A binder for this site on a DUF1877 family protein from Flavobacterium faces a mixed chemical problem. It must cover aromatic and other nonpolar side chains while accommodating the charges and loop backbone that lie among them.

The target sequence is: MDYSIEANVKTKCKDDFPPRLSFFFEQIGGFGDKSMVAQVEKILKIDLSTFQEYDYMDNEESSDKYWKNTTTFEAVIDKLILKINTNPKYYEKVKYNPIKSEYAFSSDTNEMKKIKAKEQEYENHPMYGYPYDNKYLSSGAIVEDLEILKNILKCYKKNGATKIKLSYD

The starting design, a helical minibinder of 81 residues, is: RLRFRDLLAPLPRDEREKVRATMLDAKQVLHRIIGQIRAGAPAERIQVSIDRLRLLLTFVVQRVSPDHPDVDPGDILRTIA

The two are predicted to dock like this:
């Protein structure tokens, strides 16, 4: 399961969505306001909800609503890069939040409660973070992947694309 | 190959969000298991993460089974991988 991107015109562009960036943004729609993405939004004062607007339903009528303006989408990417570059230590306050991943089941299943008790026994759940420790943010790898995504959009615009669609499948 | 959207499309909207969130959680637990193996964590700590993954995959199968009667936890695991 990963993000994919497509243009509203046929292109031969090499348009593989960056896998690390895909895994980072997957958290925005599924896990609420405590996700790493939500924390980045708060710290950098930026709206990244355009990455939540992806087609994950096999419904042609709903599919059309996920087309978005190429330049508007690029502007969000440009703003994120600018915010990162002007706040070089923003990642220091970002924490992996395991409570987010448990939200759907915390009160409703005895088996989940038993698993949580065992996880707590091993304390400080060390590593949800591979590859999602702060190194993705602190190394600047996120900016590298955002620049790859911008290069895809540049190729799309050269081919006359005015809209893009994000999908998740 | 079993697609993420094919699993979700037949479900009521409330159930879609629960299954989507569960599949995303399962993917994160899978990556946790990989990280624990690479870090040389004790087998019993890895087993706790495996037990969580199994529970999440079972939840998904139970919710999608009316529309996908032949789907098993391994099919979901291949989809999230």
């Amino acid at each position: 399961m990963d993000y994919s991107i497509e243009a509203n015109v046929k292109t031969k562009c090499k348009d593989d969505f960056p896998p690390r960036l895909s895994f980072f943004f997957e958290q925005i729609g599924g896990f609420g306001d405590k996700s790493m993405v939500a924390q980045v939004e708060k710290i950098l004062k930026i709206d990244l909800s355009t990455f939540q607007e992806y087609d994950y339903m096999d419904n042609e009528e709903s599919s059309d609503k996920y087309w978005k303006n190429t330049t508007t989408f690029e502007a969000v990417i440009d703003k994120l890069i600018l915010k990162i570059n002007t706040n070089p230590k923003y990642y220091e306050k970002v924490k992996y939040n395991p409570i987010k991943s448990e939200y759907a089941f915390s009160s409703d299943t005895n088996e989940m409660k038993k698993i949580k008790a065992k996880e707590q026994e091993y304390e400080n759940h060390p590593m949800y973070g591979y590859p999602y420790d702060n190194k993705y943010l602190s190394s600047g790898a996120i900016v590298e992947d955002l620049e790859i995504l911008k290069n895809i959009l540049k190729c799309y615009k050269k081919n006359g694309a005015t809209k893009i669609k994000l999908s998740y499948d | 190959r079993l697609r993420f959207r094919d699993l979700l499309a037949p479900l009521p909207r409330d159930e879609r969000e629960k299954v989507r969130a569960t599949m995303l959680d399962a993917k994160q637990v899978l990556h946790r298991i990989i990280g624990q193996i690479r870090a040389g964590a004790p087998a019993e700590r890895i087993q706790v993460s495996i037990d969580r993954l199994r529970l999440l995959l079972t939840f998904v199968v139970q919710r999608v089974s009316p529309d996908h009667p032949d789907v098993d936890p391994g099919d979901i695991l291949r989809t999230i991988a």

All structures and outcomes here are computed predictions, and none has been tested by experiment. Each candidate is compared with the parent, the best design so far. Mutations are always in the binder, and three-letter names refer to the target unless marked as the binder's.

## Candidate 1: two prolines

The mutations are arginine 1 to proline and arginine 20 to proline. The first arginine has no steady partner; the second, in helix 2, hydrogen-bonds to Tyr54 and the Gly29 backbone and rests on Tyr56. The variant is predicted to bind less strongly than the parent, which stays. No reliable bound arrangement emerges, perhaps because proline 20 forfeits those bonds and strains the helix.

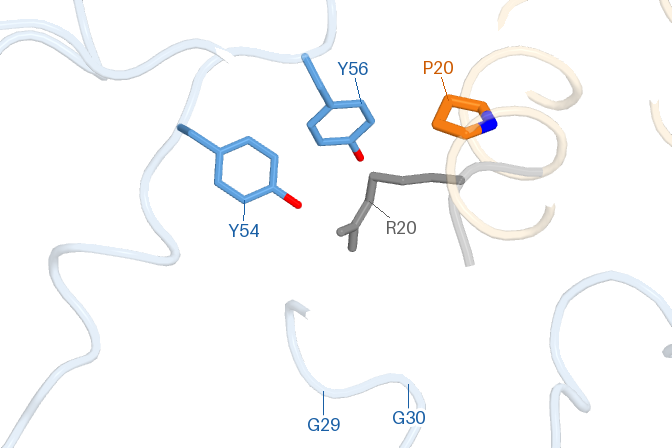
Arginine 20 to proline near Gly29, Tyr54 and Tyr56, with the old side chain gray, the new one orange and target residues blue. The close-ups each come from a single predicted structure, whose polar contacts are dashed; the text counts only contacts that most of the models share.

## Candidate 2: positions 5 and 55

This candidate changes arginine 5 to histidine and leucine 55 to tyrosine. The arginine, in helix 1, forms a salt bridge with Asp169; the leucine, in helix 3, touches Glu111, Met112 and Ile115. Predicted affinity comes out about level, and the parent stays. Histidine keeps a backbone hydrogen bond to Asp169, while tyrosine reaches Phe105 and hydrogen-bonds to Thr109, possibly offsetting the lost salt bridge.

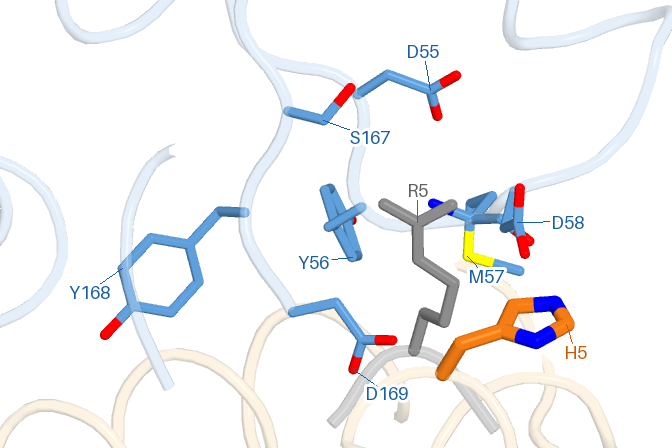
Arginine 5 to histidine near Met57, Asp58 and Asp169.

## Candidate 3: positions 5 and 27

Arginine 5 to methionine comes with lysine 27 to phenylalanine. The arginine pairs with Asp169, and the lysine, in helix 2, with Asp2 and Glu26. What the mutations do, basically, is reduce predicted binding, so both are dropped. The binder cannot be placed with confidence, plausibly because two acidic patches lose their positive partners at once.

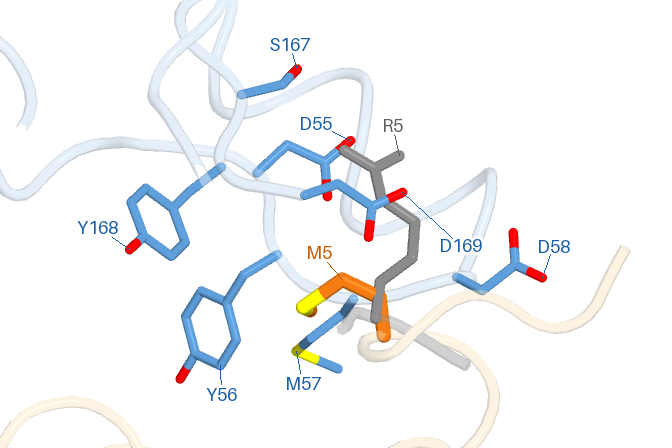
Arginine 5 to methionine, laid onto the parent's pose, near Asp55, Asp58 and Asp169.

## Candidate 4: positions 21 and 44

Next are alanine 21 to proline in helix 2 and glutamate 44 to lysine in helix 3. The old residues only graze Phe31 and Tyr122, respectively. Here the pair keeps modelled binding roughly steady and is not adopted. The binder shifts: proline meets Tyr103, lysine still skims Tyr122, and the binder's Arg20 loses its bond to Tyr54. Gains and losses may cancel.

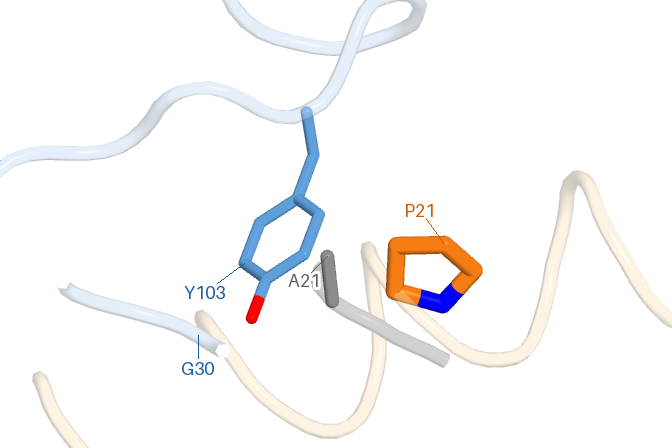
Alanine 21 to proline near Gly30 and Tyr103.

## Candidate 5: positions 4 and 55

Phenylalanine 4 to valine accompanies leucine 55 to tyrosine. The helix 1 ring lies among Met1, Tyr56, Tyr168 and Asp169; the leucine touches Glu111, Met112 and Ile115. Assessed for binding, the variant is predicted to be weaker and is set aside. It has no dependable bound position. Since tyrosine 55 is tolerated in candidate 2, the lost ring is the likelier cause.

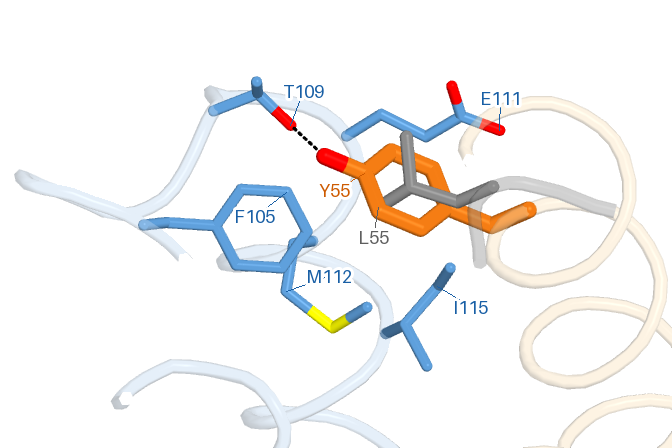
Leucine 55 to tyrosine near Phe105, Glu111, Met112 and Ile115.

## Candidate 6: position 20

The sole mutation is arginine 20 to phenylalanine, replacing the side chain that bonds to Gly29 and Tyr54 and leans on Tyr56. Predicted affinity goes up, and this becomes the parent. The ring settles among Met1, Tyr54, Tyr56 and Tyr168. In this background, burying a flat nonpolar surface in an aromatic cluster seems to outweigh the lost hydrogen bonds.

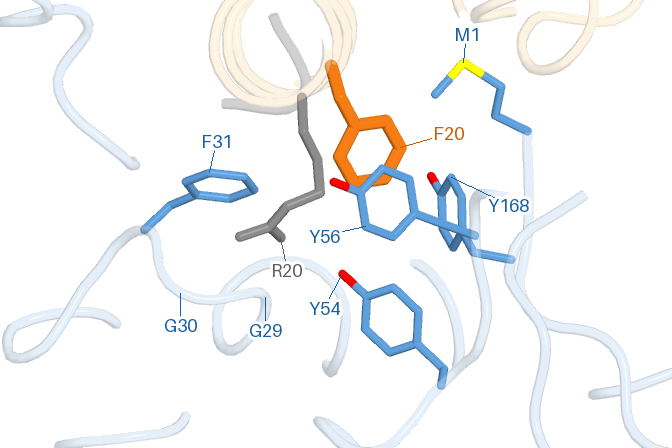
Arginine 20 to phenylalanine among Met1, Tyr54, Tyr56 and Tyr168.

## Candidate 7: positions 48 and 80

Valine 48 to threonine is paired with isoleucine 80 to valine. Position 48, in helix 3, contacts Lys118, Glu119 and Tyr122; position 80, in helix 4, contacts Met1. In effect, the pair leaves computed binding about as it was, and the parent stays. Threonine retains only Lys118 and the new valine still reaches Met1, suggesting some tolerance for modest changes.

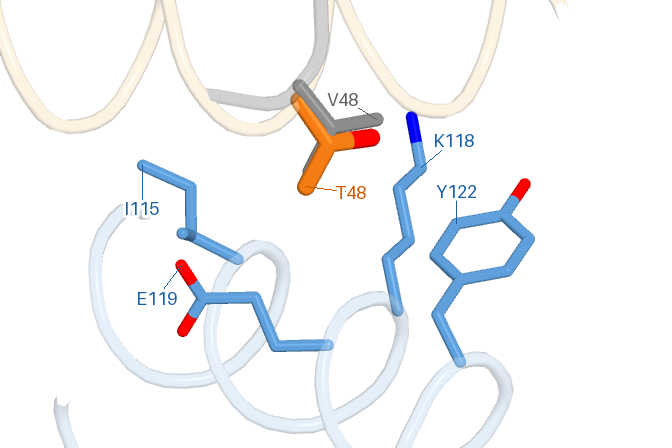
Valine 48 to threonine near Lys118, Glu119 and Tyr122.

## Candidate 8: positions 21 and 45

The mutations are alanine 21 to isoleucine and arginine 45 to methionine. In the parent, the alanine touches Tyr103 and the arginine, in helix 3, lies against Tyr122 and Tyr128. Here the pair raises predicted binding greatly, and both are carried forward.

Isoleucine spans Ile99, Ser101 and Tyr103, methionine fits among Tyr122, His125, Met127 and Tyr128, and the binder's Thr22 gains a hydrogen bond to Ser101. Fuller nonpolar packing against two target loops probably helps, though neither mutation can be credited alone.

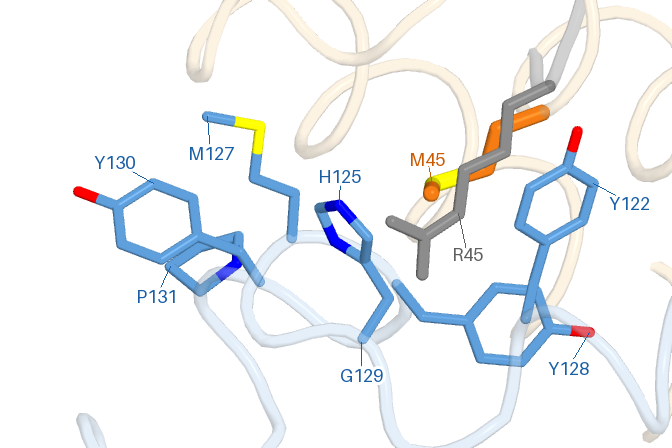
Arginine 45 to methionine among Tyr122, His125, Met127 and Tyr128.

## Candidate 9: positions 22 and 24

Threonine 22 to leucine and leucine 24 to valine both alter helix 2. The threonine bonds to Ser101, and leucine 24 contacts Met1, Ile99 and Tyr168. The variant is expected to bind less strongly than the parent and is discarded. Leucine 22 meets Ala104 and Phe105 but has no hydroxyl for Ser101, while valine falls short of Met1. Either loss could matter.

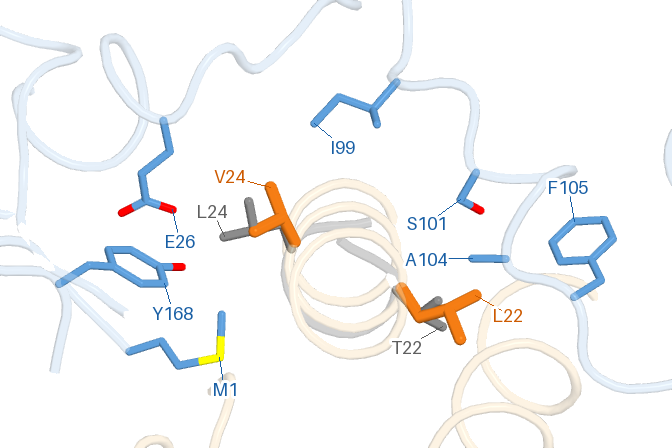
Leucine 24 to valine and threonine 22 to leucine near Met1, Ile99, Ser101 and Phe105.

## Candidate 10: position 24

Leucine 24 to lysine puts a charge where the parent touches Met1, Ile99 and Tyr168. Predicted affinity falls sharply, so leucine stays. Lysine only brushes these residues and nearby Glu26. It probably pays to shed water without gaining a salt bridge or close packing in return.

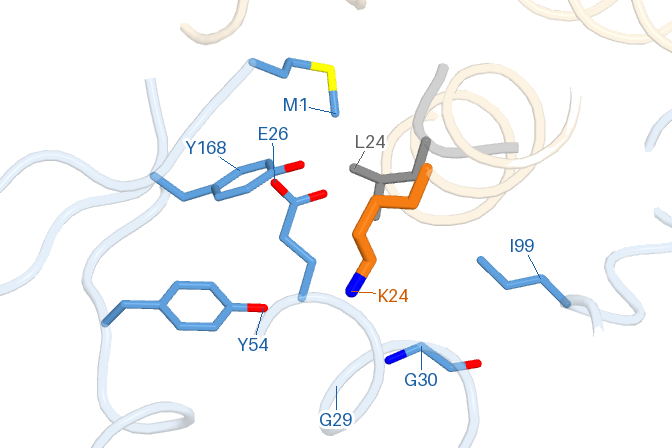
Leucine 24 to lysine near Met1, Glu26, Ile99 and Tyr168.

## Candidate 11: a ring at position 25

Aspartate 25 to tryptophan replaces a helix 2 residue that sits against Lys100 and Ser101 and hydrogen-bonds to the Ser101 backbone. What this does is reduce modelled binding, and the parent stays. Tryptophan adds Phe31, Tyr103 and Ala104, but both it and the binder's Thr22 now lack hydrogen bonds to Ser101. Broader contact apparently cannot replace them.

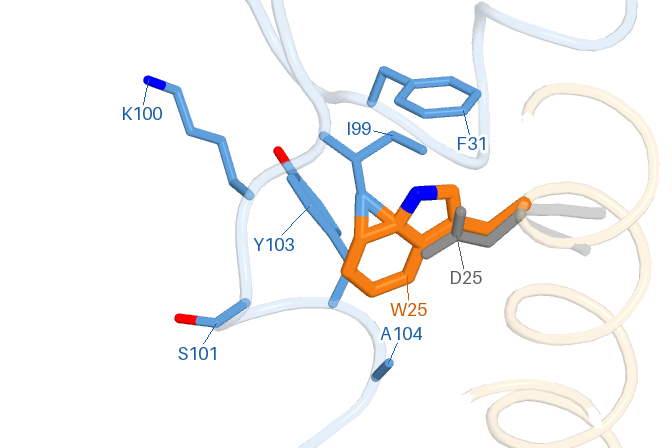
Aspartate 25 to tryptophan near Phe31, Lys100, Ser101 and Tyr103.

## Candidate 12: two aspartates

Aspartate 25 to alanine comes with aspartate 51 to lysine. The former bonds to the Ser101 backbone; the latter, in helix 3, touches Ile115. Here the pair lowers predicted binding and is dropped. Lysine keeps Ile115, whereas alanine merely grazes Ala104 and both Ser101 bonds disappear again, making position 25 the likelier cause.

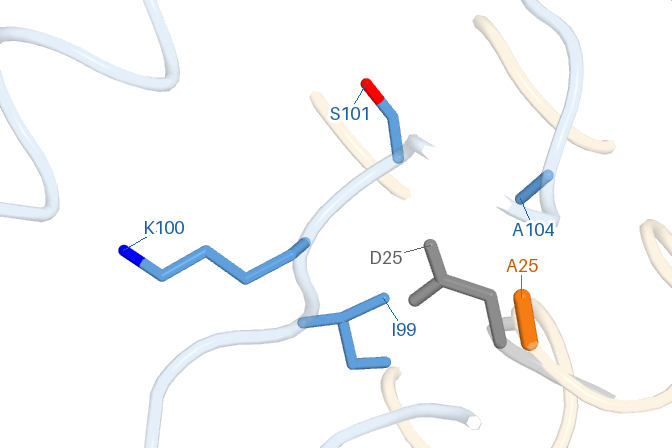
Aspartate 25 to alanine near Lys100, Ser101 and Ala104.

## Candidate 13: positions 20 and 21

The mutations are phenylalanine 20 to arginine and isoleucine 21 to glutamate. The ring contacts Tyr54, Tyr56 and Tyr168, and the isoleucine Ile99, Ser101 and Tyr103. The variant is predicted to bind about as strongly as the parent, which stays. Arginine bonds to Tyr54 again, glutamate keeps Ser101 and Tyr103, and the binder's Glu17 bonds to Tyr56. These polar contacts may compensate for lost packing.

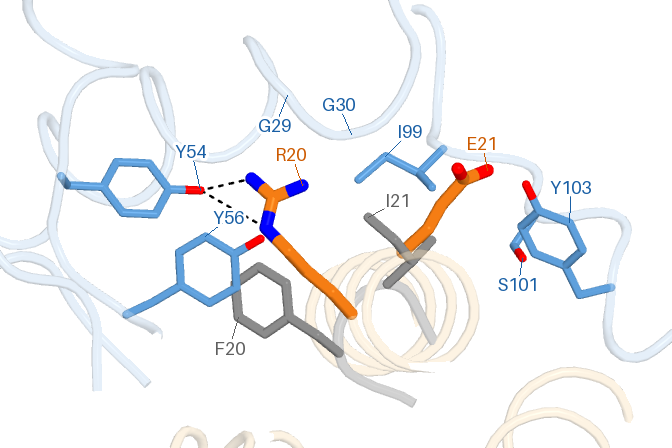
Isoleucine 21 to glutamate and phenylalanine 20 to arginine near Tyr54, Tyr56, Ser101 and Tyr103.

## Candidate 14: an amide at position 25

Aspartate 25 to glutamine lengthens and neutralizes the side chain beside Lys100 and Ser101. Computed affinity goes down, so aspartate stays. Glutamine contacts Phe31 and Tyr103 instead, and the two Ser101 bonds are lost. Polarity alone seems insufficient; aspartate's short reach or its charge probably matters.

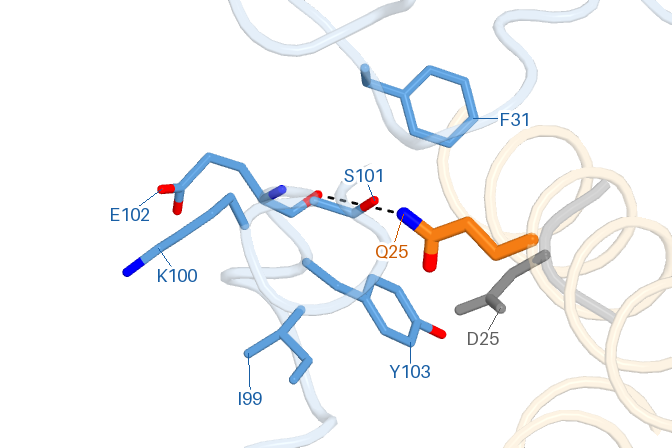
Aspartate 25 to glutamine near Phe31, Ser101 and Tyr103.

## Candidate 15: positions 20 and 41

Phenylalanine 20 to leucine joins alanine 41 to methionine. The ring touches Tyr54, Tyr56 and Tyr168; the alanine, in the loop after helix 2, touches Met127. The net effect is to cut predicted binding steeply, and neither is kept. Leucine misses Tyr54, while methionine 41 meets Tyr128 and the binder's Met45 loses it. Poorer filling of the tyrosine cluster, crowding at the loop, or both could be responsible.

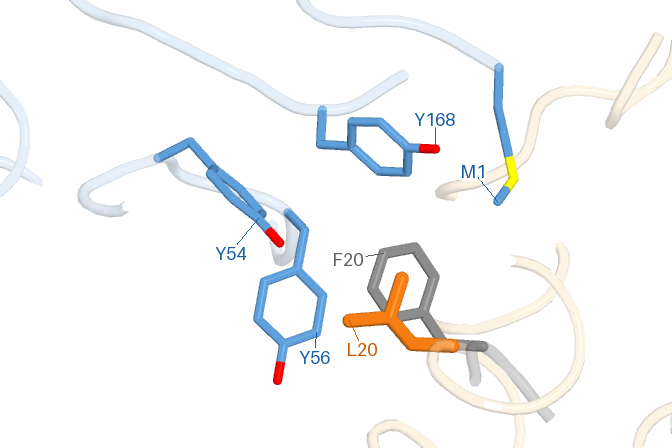
Phenylalanine 20 to leucine near Tyr54, Tyr56 and Tyr168.

## Candidate 16: position 36

Glutamine 36 to methionine replaces a helix 2 residue that hydrogen-bonds to the Tyr128 backbone. Here the mutation holds predicted binding about steady, and the parent stays. Methionine rests against Tyr128, apparently an even trade of a hydrogen bond for nonpolar contact.

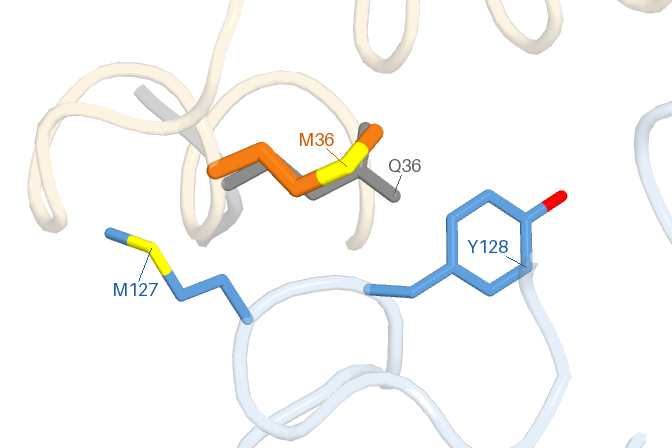
Glutamine 36 to methionine near Met127 and Tyr128.

## Candidate 17: two valines

This candidate combines leucine 24 to valine with aspartate 25 to valine. The leucine contacts Met1, Ile99 and Tyr168, and the aspartate Lys100 and Ser101. The variant is predicted to bind far less strongly and is discarded. Both valines make only glancing contact, and the Ser101 bonds vanish. Losing packing and hydrogen bonds together probably compounds the cost, and valine also suits helices poorly.

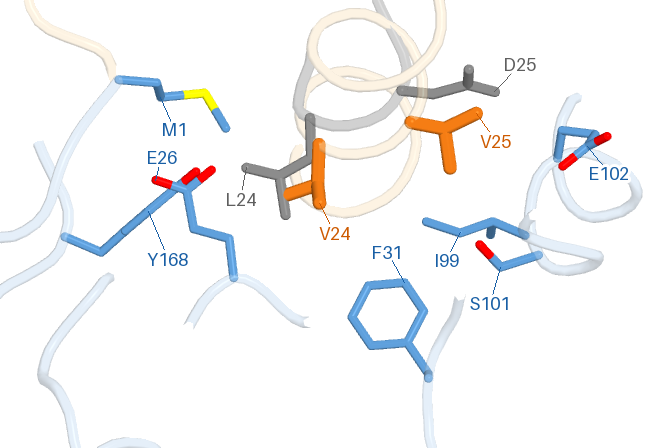
Leucine 24 to valine and aspartate 25 to valine near Met1, Ile99, Ser101 and Tyr168.

## Candidate 18: positions 31 and 44

Histidine 31 to aspartate comes with glutamate 44 to tryptophan. The histidine, in helix 2, lies against Phe23; the glutamate skims Tyr122. Predicted affinity drops sharply, and the parent stays. Tryptophan contacts Glu121 and Tyr122, but aspartate hardly reaches Phe23 and the binder's Thr79 loses its backbone bond to Met1. A carboxylate may be a poor partner for Phe23, although the mutations are not tested separately.

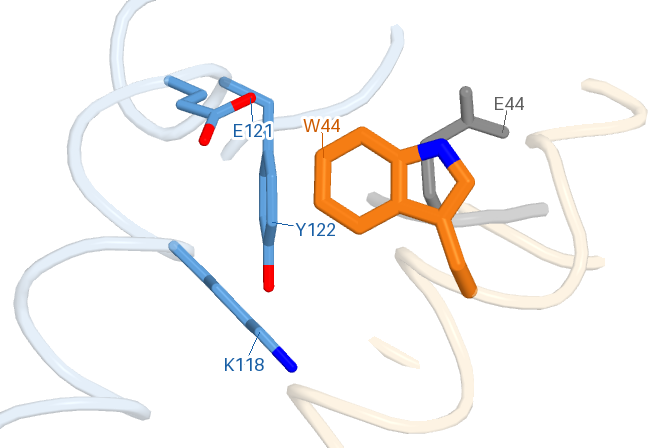
Glutamate 44 to tryptophan near Lys118, Glu121 and Tyr122.

## What the target wants

The best design is candidate 8, predicted to bind far better than the start and with a confidently modelled interface. It carries arginine 20 to phenylalanine, alanine 21 to isoleucine and arginine 45 to methionine.

Its sequence is: RLRFRDLLAPLPRDEREKVFITMLDAKQVLHRIIGQIRAGAPAEMIQVSIDRLRLLLTFVVQRVSPDHPDVDPGDILRTIA

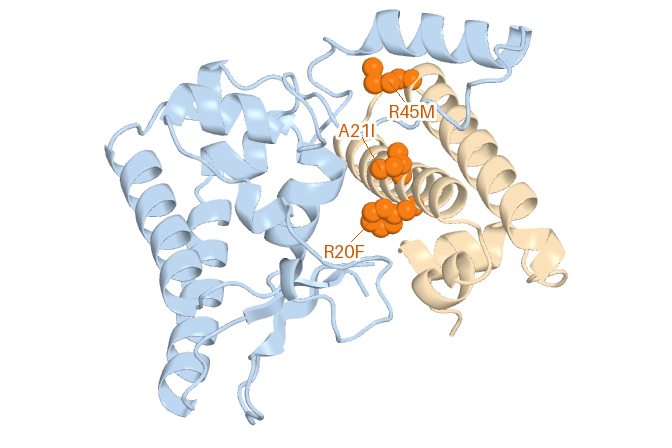
The final complex, with the target pale blue, the binder pale orange and side chains that differ from the start as orange spheres.

The predictions favor an interface centered on helix 2. The clearest preferences are a nonpolar leucine at 24, against Met1, Ile99 and Tyr168, and a short aspartate at 25, which joins threonine 22 in bonding to Ser101. Phenylalanine 20 suits the tyrosine cluster, and isoleucine 21 with methionine 45 suits the loops around Tyr103 and Tyr128. With methionine 45 present, however, arginine 20 plus glutamate 21 does about as well.

Paired mutations suggest, less firmly, keeping a ring at 4 beside Met1 and Tyr168, a positive charge at 27 for Asp2, histidine at 31 against Phe23, and a small residue at 41. The predictions disfavor lysine at 24, replacing aspartate 25 even with a residue that touches more, and the tested combinations containing valine at 24 or either proline or leucine at 20.